Student: The target is a DUF7336 domain-containing protein: MQKVYFLYHVLYEDTDDEVAKIIGIYSSYKNAELAMERTKNKPGFIDFPDGFQILEDVLNRDSWVEGFVTYTYPID

The starting antibody Fv, numbered sequentially along each chain (HC and LC), is: VH: EVQLEESGPELVKPGASVKISCKASGYTFTDYYYNWLRQKPGQGLEWIGWVDEEQSNYNEKFKDKATLTADTSSSIVYMHLSSLTSDDNAVYFCTRGLGGKGLDYWGEGTLLTVSS VL: DILMTQTPLSLPVSLGDQASISCRSSQSLLYVNGEYSLEWYLQKPGQSPTLLIYKASDRASGVPDRFSGSGSGTDFTLKISRVEAEDLGVYYCFQNSNFLGTFGAGTKLEVK

Co-folded model of the target and the binder:
């Protein structure tokens, strides 16, 4: 399986205001690290240094095997 | 199998230059950075710099002493040391690494002796 | 340049003791991805160094769990819960912030 590496910049993680940007998709962890280094001092990134993340994924693999599920809560 | 094979010991005269090699095998060469370090007899480790297929960066102390290059076609990294003196007597290590994951494989070291 | 100060420079122990080695940096080692650029290496006599800990606290593959790293900001510690003979040698901390490396001076772990 071929691995790919996503570089994200995430603000307000785990809140209702969470915002994430994909900076790029890279063929190796090294290339994602180099992209992070190139990006860290640019406008909009420099003030939020803790937001960078490198996430590994697998090319040509389906990620979702179930769709959305509707839940209802009791109404009396 | 991951291996980093350094060239053999060097005996050189003061003022000469030397080129030390480090051949990588068992993995994709371009997935890593390559670092060079030195260790003088009885002393600690000093970081010289790193190199990959496109760029390099140096400890300021070594920027006029060392030149690091990489040859992706042969999977070899090189360190060229110039204007050698007895202060350059040391073992020189090559290693591979990633910034977030450390220097996980090391060569066995290359002994450099600069004799009068 | 980021300076790395290791203490102690020599650490005599009895086998089975706990050992603790300190490393302090002249600047924070927190990187832009929220991780610390701090590593620990062991060099046994006559051998190349080996990686023990990266990201301040993550053990490298094959490293026994008696080794633990901790710390944040500028102050980091390597602990060995029970020293074995194979643990003797020189320990180095290393920082690689912005891809510019600096080693500490080393701590020699030896039998007293």
């Amino acid at each position: 399986m071929q691995k790919v590496y996503f570089l994200y910049h995430v603000l307000y993680e785990d809140t209702d205001d969470e915002v994430a940007k994909i900076i790029g998709i890279y063929s190796s962890y090294k290339n994602a690290e180099l992209a992070m280094e190139r990006t860290k001092n640019k406008p909009g990134f420099i003030d939020f240094p803790d937001g960078f993340q490198i996430l590994e994924d697998v090319l040509n693999r389906d990620s979702w095997v179930e769709g959305f599920v509707t839940y209802t809560y009791p109404i009396d | 199998e991951v291996q980093l094979e350094e060239s053999g010991p060097e005996l050189v005269k003061p003022g000469a230059s030397v080129k030390i090699s480090c051949k990588a095998s068992g993995y994709t060469f371009t997935d890593y950075y390559y670092n060079w370090l030195r260790q003088k007899p009885g002393q600690g480790l000093e970081w010289i710099g790193w190199v990959d297929e496109e760029q390099s960066n140096y400890n300021e102390k070594f920027k006029d002493k060392a030149t690091l290059t990489a040859d992706t076609s042969s999977s070899i990294v090189y360190m060229h040391l110039s204007s050698l003196t007895s202060d350059d007597n040391a073992v020189y290590f090559c290693t591979r690494g990633l910034g977030g994951k450390g220097l996980d494989y090391w060569g066995e070291g290359t002994l450099l002796t600069v004799s009068s | 340049d980021i300076l790395m100060t290791q203490t102690p420079l020599s650490l005599p122990v009895s086998l089975g003791d706990q050992a603790s080695i300190s490393c302090r940096s002249s600047q924070s080692l927190l990187y832009v991805n929220g991780e610390y650029s701090l590593e620990w290496y062991l060099q046994k006599p006559g051998q190349s160094p080996t990686l023990l800990i990266y990201k301040a606290s993550d053990r490298a593959s094959g490293v026994p769990d008696r080794f633990s790293g901790s710390g944040s900001g500028t102050d980091f510690t390597l602990k060995i819960s029970r020293v074995e003979a194979e643990d003797l040698g020189v320990y180095y901390c290393f920082q690689n912030s912005n891809f510019l490396g600096t080693f500490g001076a080393g701590t020699k772990l030896e039998v007293k």

Tutor: All structures and binding changes here come from computed predictions, not laboratory measurements.

Student: How does HC Tyr33Asp with LC Asn98Tyr fare against the starting template?

Tutor: It is predicted to fare worse. HC Tyr33 lies against target Lys30 and Leu34 and hydrogen-bonds to Glu33, while LC Asn98 hydrogen-bonds to target Lys40. The variant has no reliable pose, and neither mutation can be blamed alone.

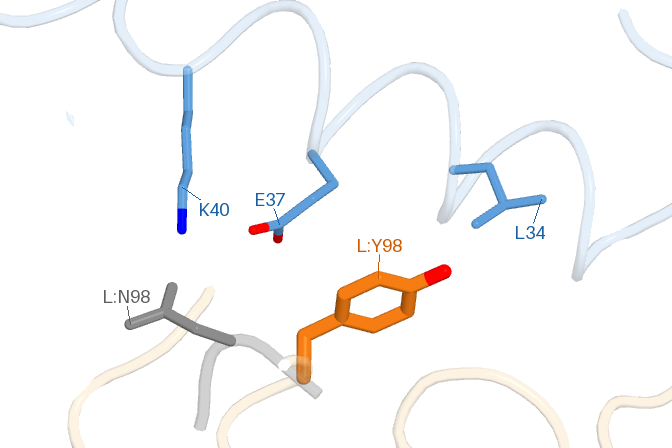
LC Asn98Tyr overlaid on the template's pose near target Leu34, Glu37 and Lys40, with old side chains gray, new orange and the target blue. Only one of the repeated predictions is pictured each time, with dashes for its possible hydrogen bonds; the text counts only contacts that most of the models share.

Student: What does HC Leu98Met do to affinity?

Tutor: Predicted affinity barely changes, so the template stays. Leu98, in CDR-H3, rests on target Tyr29 and Lys30. Methionine makes no lasting contact and some neighboring contacts fade, so the tie is hard to explain, though both residues are hydrophobic and similarly sized.

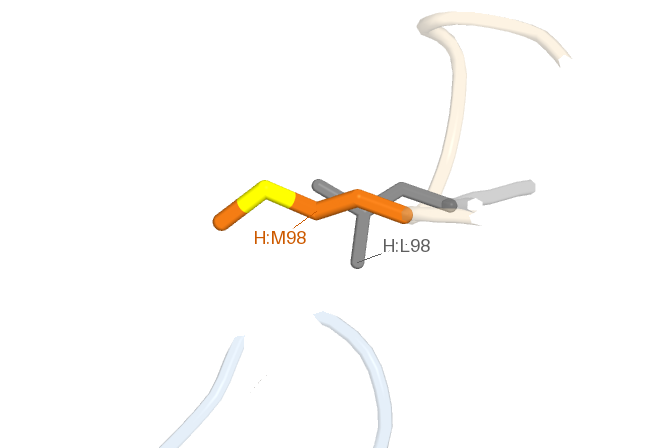
HC Leu98Met, with the old binder overlaid on the new pose.

Student: Explain what HC Asp52Asn plus LC Tyr31His does to binding.

Tutor: The pair impairs predicted binding, leaving no dependable pose. Asparagine lacks the charge for HC Asp52's salt bridge to target Lys30, and histidine offers target Met36 a smaller ring than LC Tyr31 does. Either could matter.

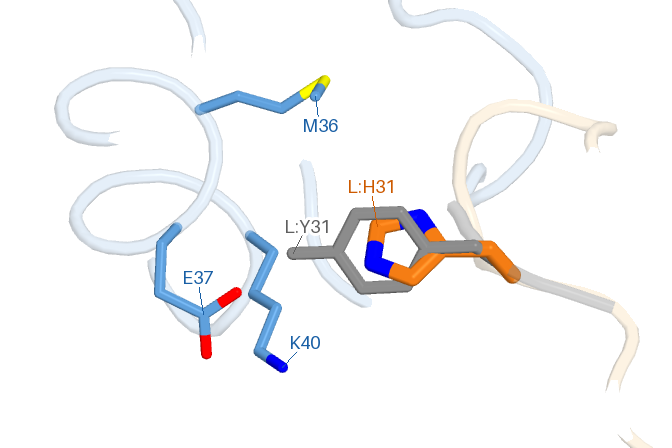
LC Tyr31His overlaid on the template's pose near target Met36, Glu37 and Lys40.

Student: Does HC Gly100Asn bring stronger binding?

Tutor: Yes, in the prediction, and it becomes the template. Glycine's backbone hydrogen bond to target Glu33 goes, and asparagine only grazes Tyr29 and Glu33. The benefit may be indirect: HC Tyr32 gains a backbone hydrogen bond to target Lys30, and HC Asp52 now also packs against that lysine.

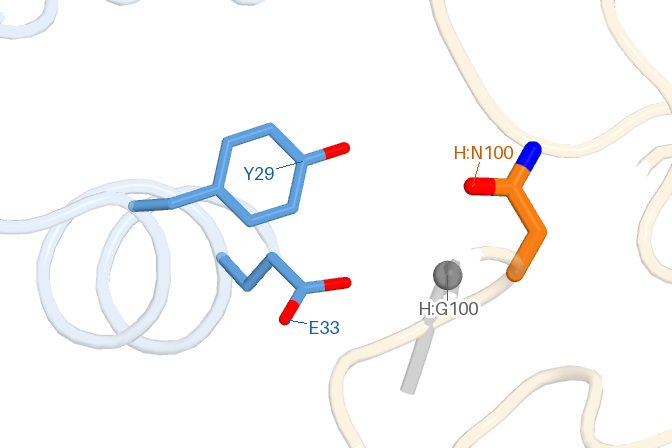
HC Gly100Asn beside target Tyr29 and Glu33.

Student: If built, would HC Thr30Asn beat the template?

Tutor: Probably not; they are predicted to be even. Both residues hydrogen-bond to target Lys30 through their backbone, which may explain why the swap matters little.

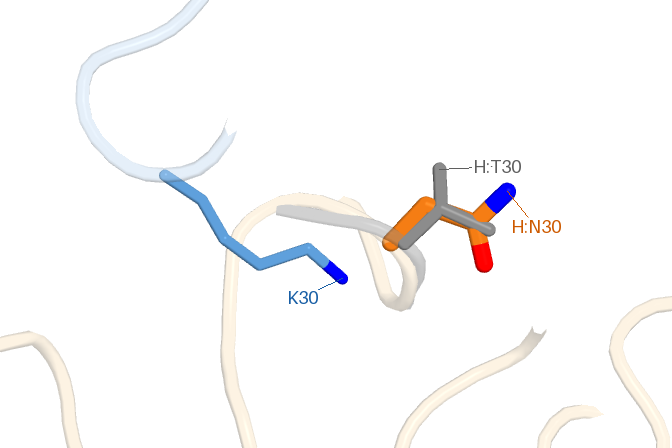
HC Thr30Asn beside target Lys30.

Student: How does HC Leu98Phe compare?

Tutor: It fares far worse in the prediction, with no trustworthy pose. A rigid, flat ring may fit poorly where leucine meets target Tyr29 and Lys30.

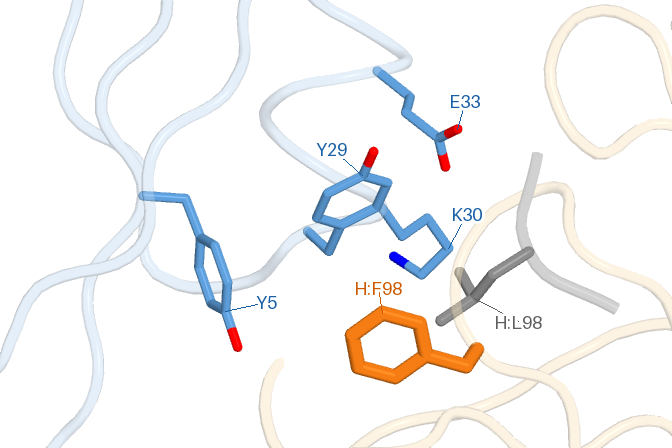
HC Leu98Phe among target Tyr5, Tyr29, Lys30 and Glu33.

Student: How does HC Asn100Asp affect affinity?

Tutor: It sharply reduces predicted affinity, and no clear pose emerges. Aspartate has nearly asparagine's shape but brings negative charge close to target Glu33, so repulsion is plausible.

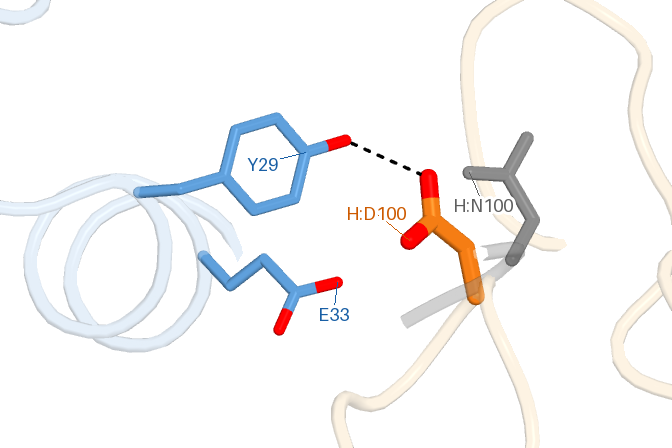
HC Asn100Asp beside target Tyr29 and Glu33.

Student: What does HC Tyr33Glu do to binding?

Tutor: It severely impairs modelled binding, and the pose becomes uncertain. Tyrosine covers target Lys30 and hydrogen-bonds to Glu33. Glutamate gives up the ring and probably repels Glu33, despite the lysine nearby.

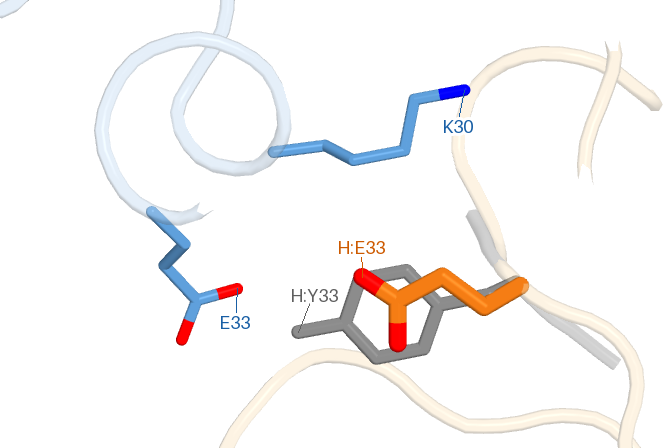
HC Tyr33Glu beside target Lys30 and Glu33.

Student: Does HC Lys101Asp strengthen binding?

Tutor: No, predicted binding weakens greatly, without a credible pose. Lysine's long chain leans on target Tyr29. Aspartate is probably too short and polar for that, and makes CDR-H3 more negative near target Glu33.

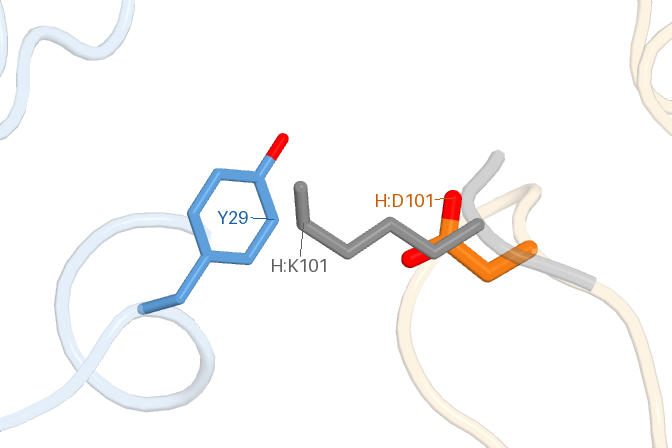
HC Lys101Asp beside target Tyr29.

Student: Would HC Thr30Tyr with LC Tyr31Ile beat the template?

Tutor: It is expected to fall far short, with no settled pose. In this template LC Tyr31 touches target Met36 and hydrogen-bonds to Glu33, which isoleucine's side chain cannot do. Added bulk at HC 30, whose backbone holds target Lys30, could also contribute.

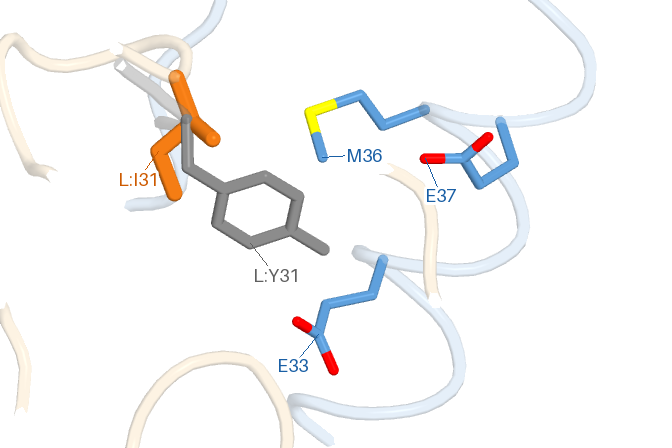
LC Tyr31Ile overlaid on the template's pose near target Glu33, Met36 and Glu37.

Student: How does HC Tyr33Phe with LC Val32Ile fare?

Tutor: Worse, by prediction. Phenylalanine packs on target Lys30 and Leu34 but has no hydroxyl to bond with Glu33. Isoleucine keeps valine's contacts with target Met36, Gln53 and Ile54, exchanging Phe52 for Glu33. LC Asn98 also loses its bond to target Lys40. The hydroxyl is a suspect, but is not tested alone.

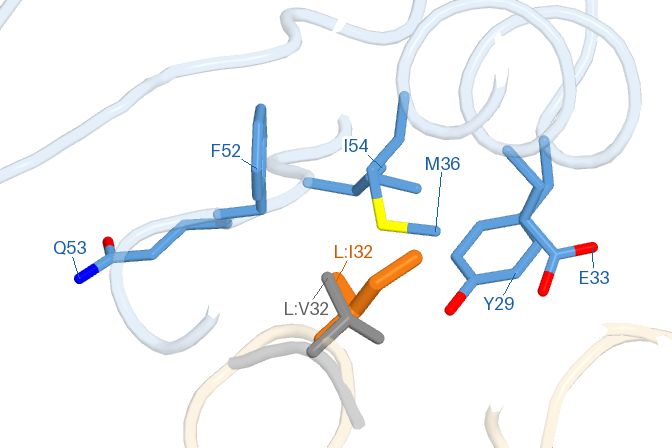
LC Val32Ile among target Tyr29, Glu33, Met36, Phe52, Gln53 and Ile54.

Student: What does HC Leu98Ala do to affinity?

Tutor: It greatly reduces predicted affinity, leaving the pose unresolved. A methyl group probably cannot fill leucine's space against target Tyr29 and Lys30.

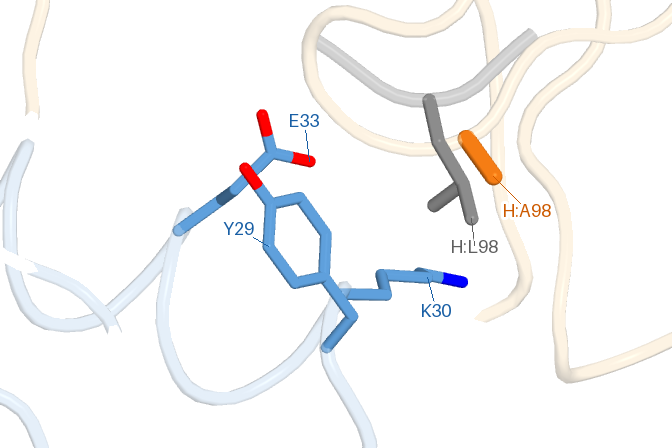
HC Leu98Ala overlaid on the template's pose near target Tyr29, Lys30 and Glu33.

Student: Explain the effect of LC Gly34Asn.

Tutor: It enhances predicted binding and joins the template. Glycine at this CDR-L1 position has no stable contact, whereas asparagine's amide hydrogen-bonds to target Glu13. LC Tyr31 also gains packing on target Glu33. Together these seem to outweigh LC Asn98's lost bond to target Lys40.

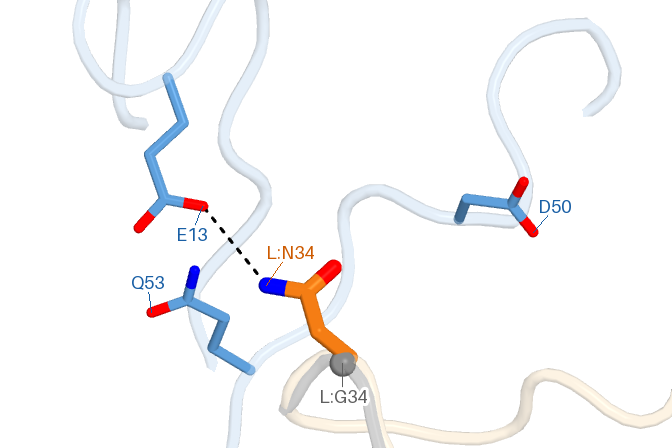
LC Gly34Asn near target Glu13, Asp50 and Gln53.

Student: Does LC Phe99Lys give stronger binding?

Tutor: No, predicted binding roughly matches the template's, so phenylalanine stays. Lysine preserves the packing on target Glu37 and adds a salt bridge to Glu33. The cost of removing water from those charges may cancel the gain.

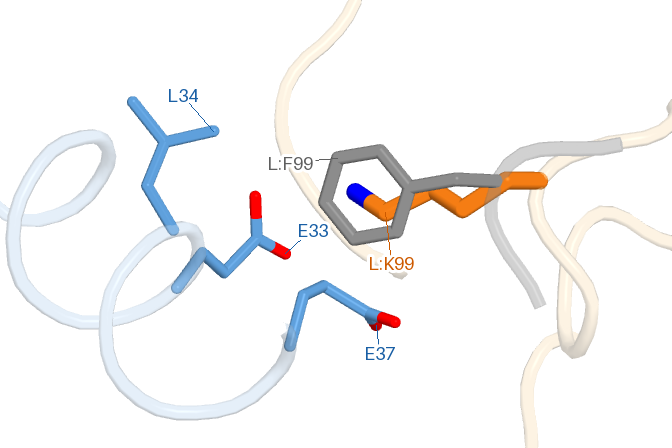
LC Phe99Lys beside target Glu33, Leu34 and Glu37.

Student: Would HC Leu98Asn outdo the template?

Tutor: No, it is predicted to fall well short. Asparagine holds neither target Tyr29 nor Lys30, and HC Tyr32 and Tyr33 lose their hydrogen bonds to the target. Contacts gained elsewhere, including HC Trp50 on target Leu34, do not compensate. This spot seems to disfavor a small polar group.

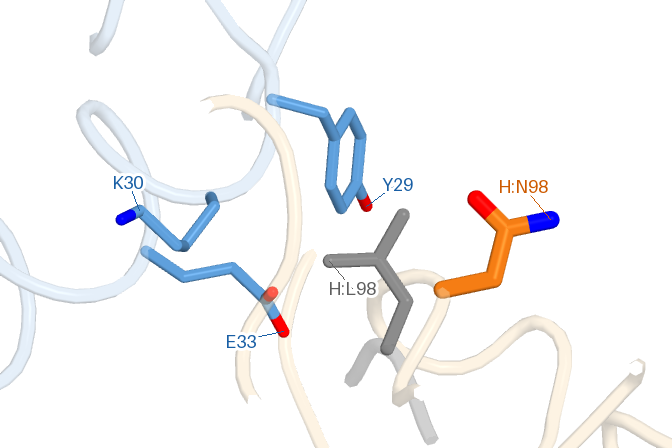
HC Leu98Asn near target Tyr29, Lys30 and Glu33.

Student: How does HC Tyr33Pro compare?

Tutor: It is predicted to fare much worse. Proline still touches target Lys30 but loses Leu34 and the hydrogen bond to Glu33. HC Tyr32's backbone bond and HC Leu98's packing also vanish, perhaps because proline constrains CDR-H1 and shifts the fit.

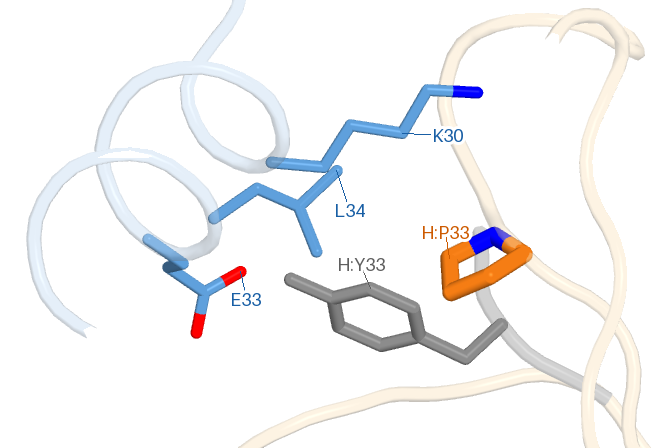
HC Tyr33Pro beside target Lys30, Glu33 and Leu34.

Student: And the effect of HC Leu98Trp on affinity?

Tutor: Predicted affinity drops. Tryptophan keeps target Tyr29 but not Lys30, and HC Trp50 replaces HC Tyr33 against target Leu34. The larger ring does less harm than phenylalanine, so size alone cannot explain this position.

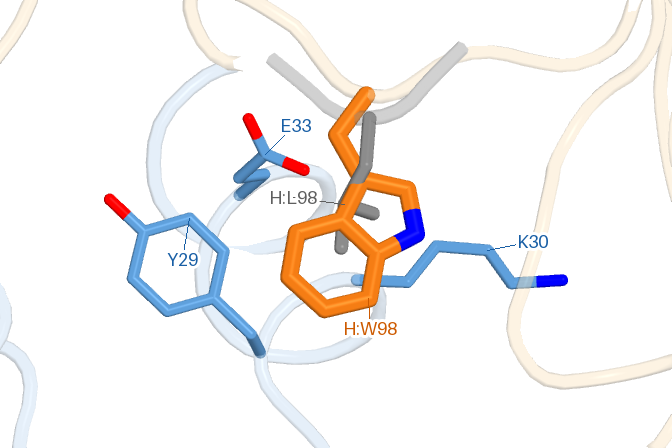
HC Leu98Trp near target Tyr29, Lys30 and Glu33.

Student: What does HC Lys101Phe plus LC Leu30Arg do to binding?

Tutor: The pair enhances predicted binding and is kept. Phenylalanine meets target Tyr29 as lysine does, now ring against ring. Arginine, like leucine, packs on target Asp50, adding a complementary charge though no salt bridge appears. LC Asn34 switches its hydrogen bond from target Glu13 to Asp50's backbone, and HC Tyr33 replaces LC Tyr31 in packing on target Glu33. Neither mutation can take sole credit.

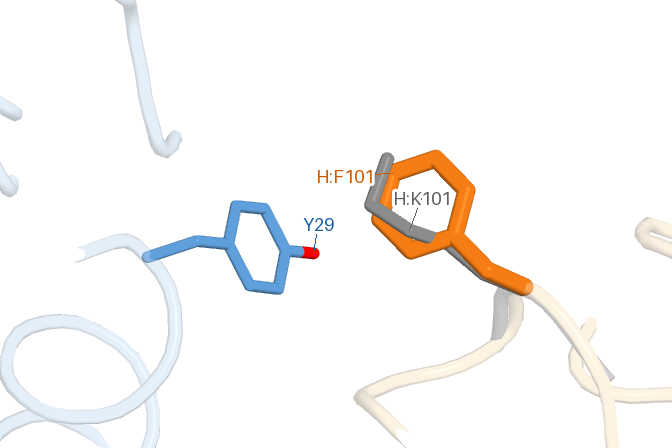
HC Lys101Phe beside target Tyr29.

Student: Which design is best overall?

Tutor: The one carrying HC Gly100Asn and Lys101Phe with LC Leu30Arg and Gly34Asn. It is predicted to bind far better than the start, with moderate confidence in its modelled interface.

Its sequence is: VH: EVQLEESGPELVKPGASVKISCKASGYTFTDYYYNWLRQKPGQGLEWIGWVDEEQSNYNEKFKDKATLTADTSSSIVYMHLSSLTSDDNAVYFCTRGLGNFGLDYWGEGTLLTVSS VL: DILMTQTPLSLPVSLGDQASISCRSSQSLRYVNNEYSLEWYLQKPGQSPTLLIYKASDRASGVPDRFSGSGSGTDFTLKISRVEAEDLGVYYCFQNSNFLGTFGAGTKLEVK

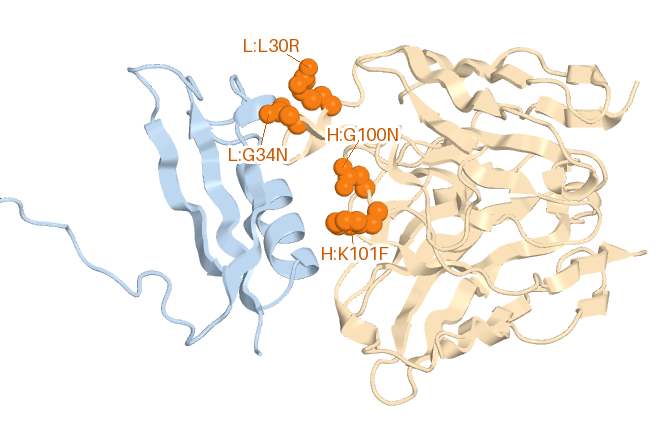
The whole final complex, with the target pale blue, the binder pale orange and side chains that differ from the start as orange spheres.

Student: So what does this target want from a binder?

Tutor: The predictions favor a close grip on the target helix bearing Tyr29, Lys30 and Glu33. Lys30 takes salt bridges from HC Asp52 and Glu53, and backbone hydrogen bonds from HC 30 and 32. Tyrosine at HC 33 supplies both a ring for packing and a hydroxyl for Glu33. Target Tyr29 suits leucine at HC 98, where methionine is tolerated, and phenylalanine or lysine at HC 101. Neutral asparagine is preferred at HC 100.

CDR-L1 extends the grip. LC Tyr31 holds target Glu33 and Met36, LC Val32 and Asn33 meet the strand from target Phe52 to Ile54, and LC Arg30 and Asn34 reach target Asp50. LC 99 accepts phenylalanine or lysine against target Glu37.

The predictions argue against acidic residues at HC 33, 100 and 101, proline at HC 33, and tiny, polar or aromatic residues at HC 98. Replacing LC Tyr31 or HC Asp52 also looks risky, though that evidence comes only from paired mutations.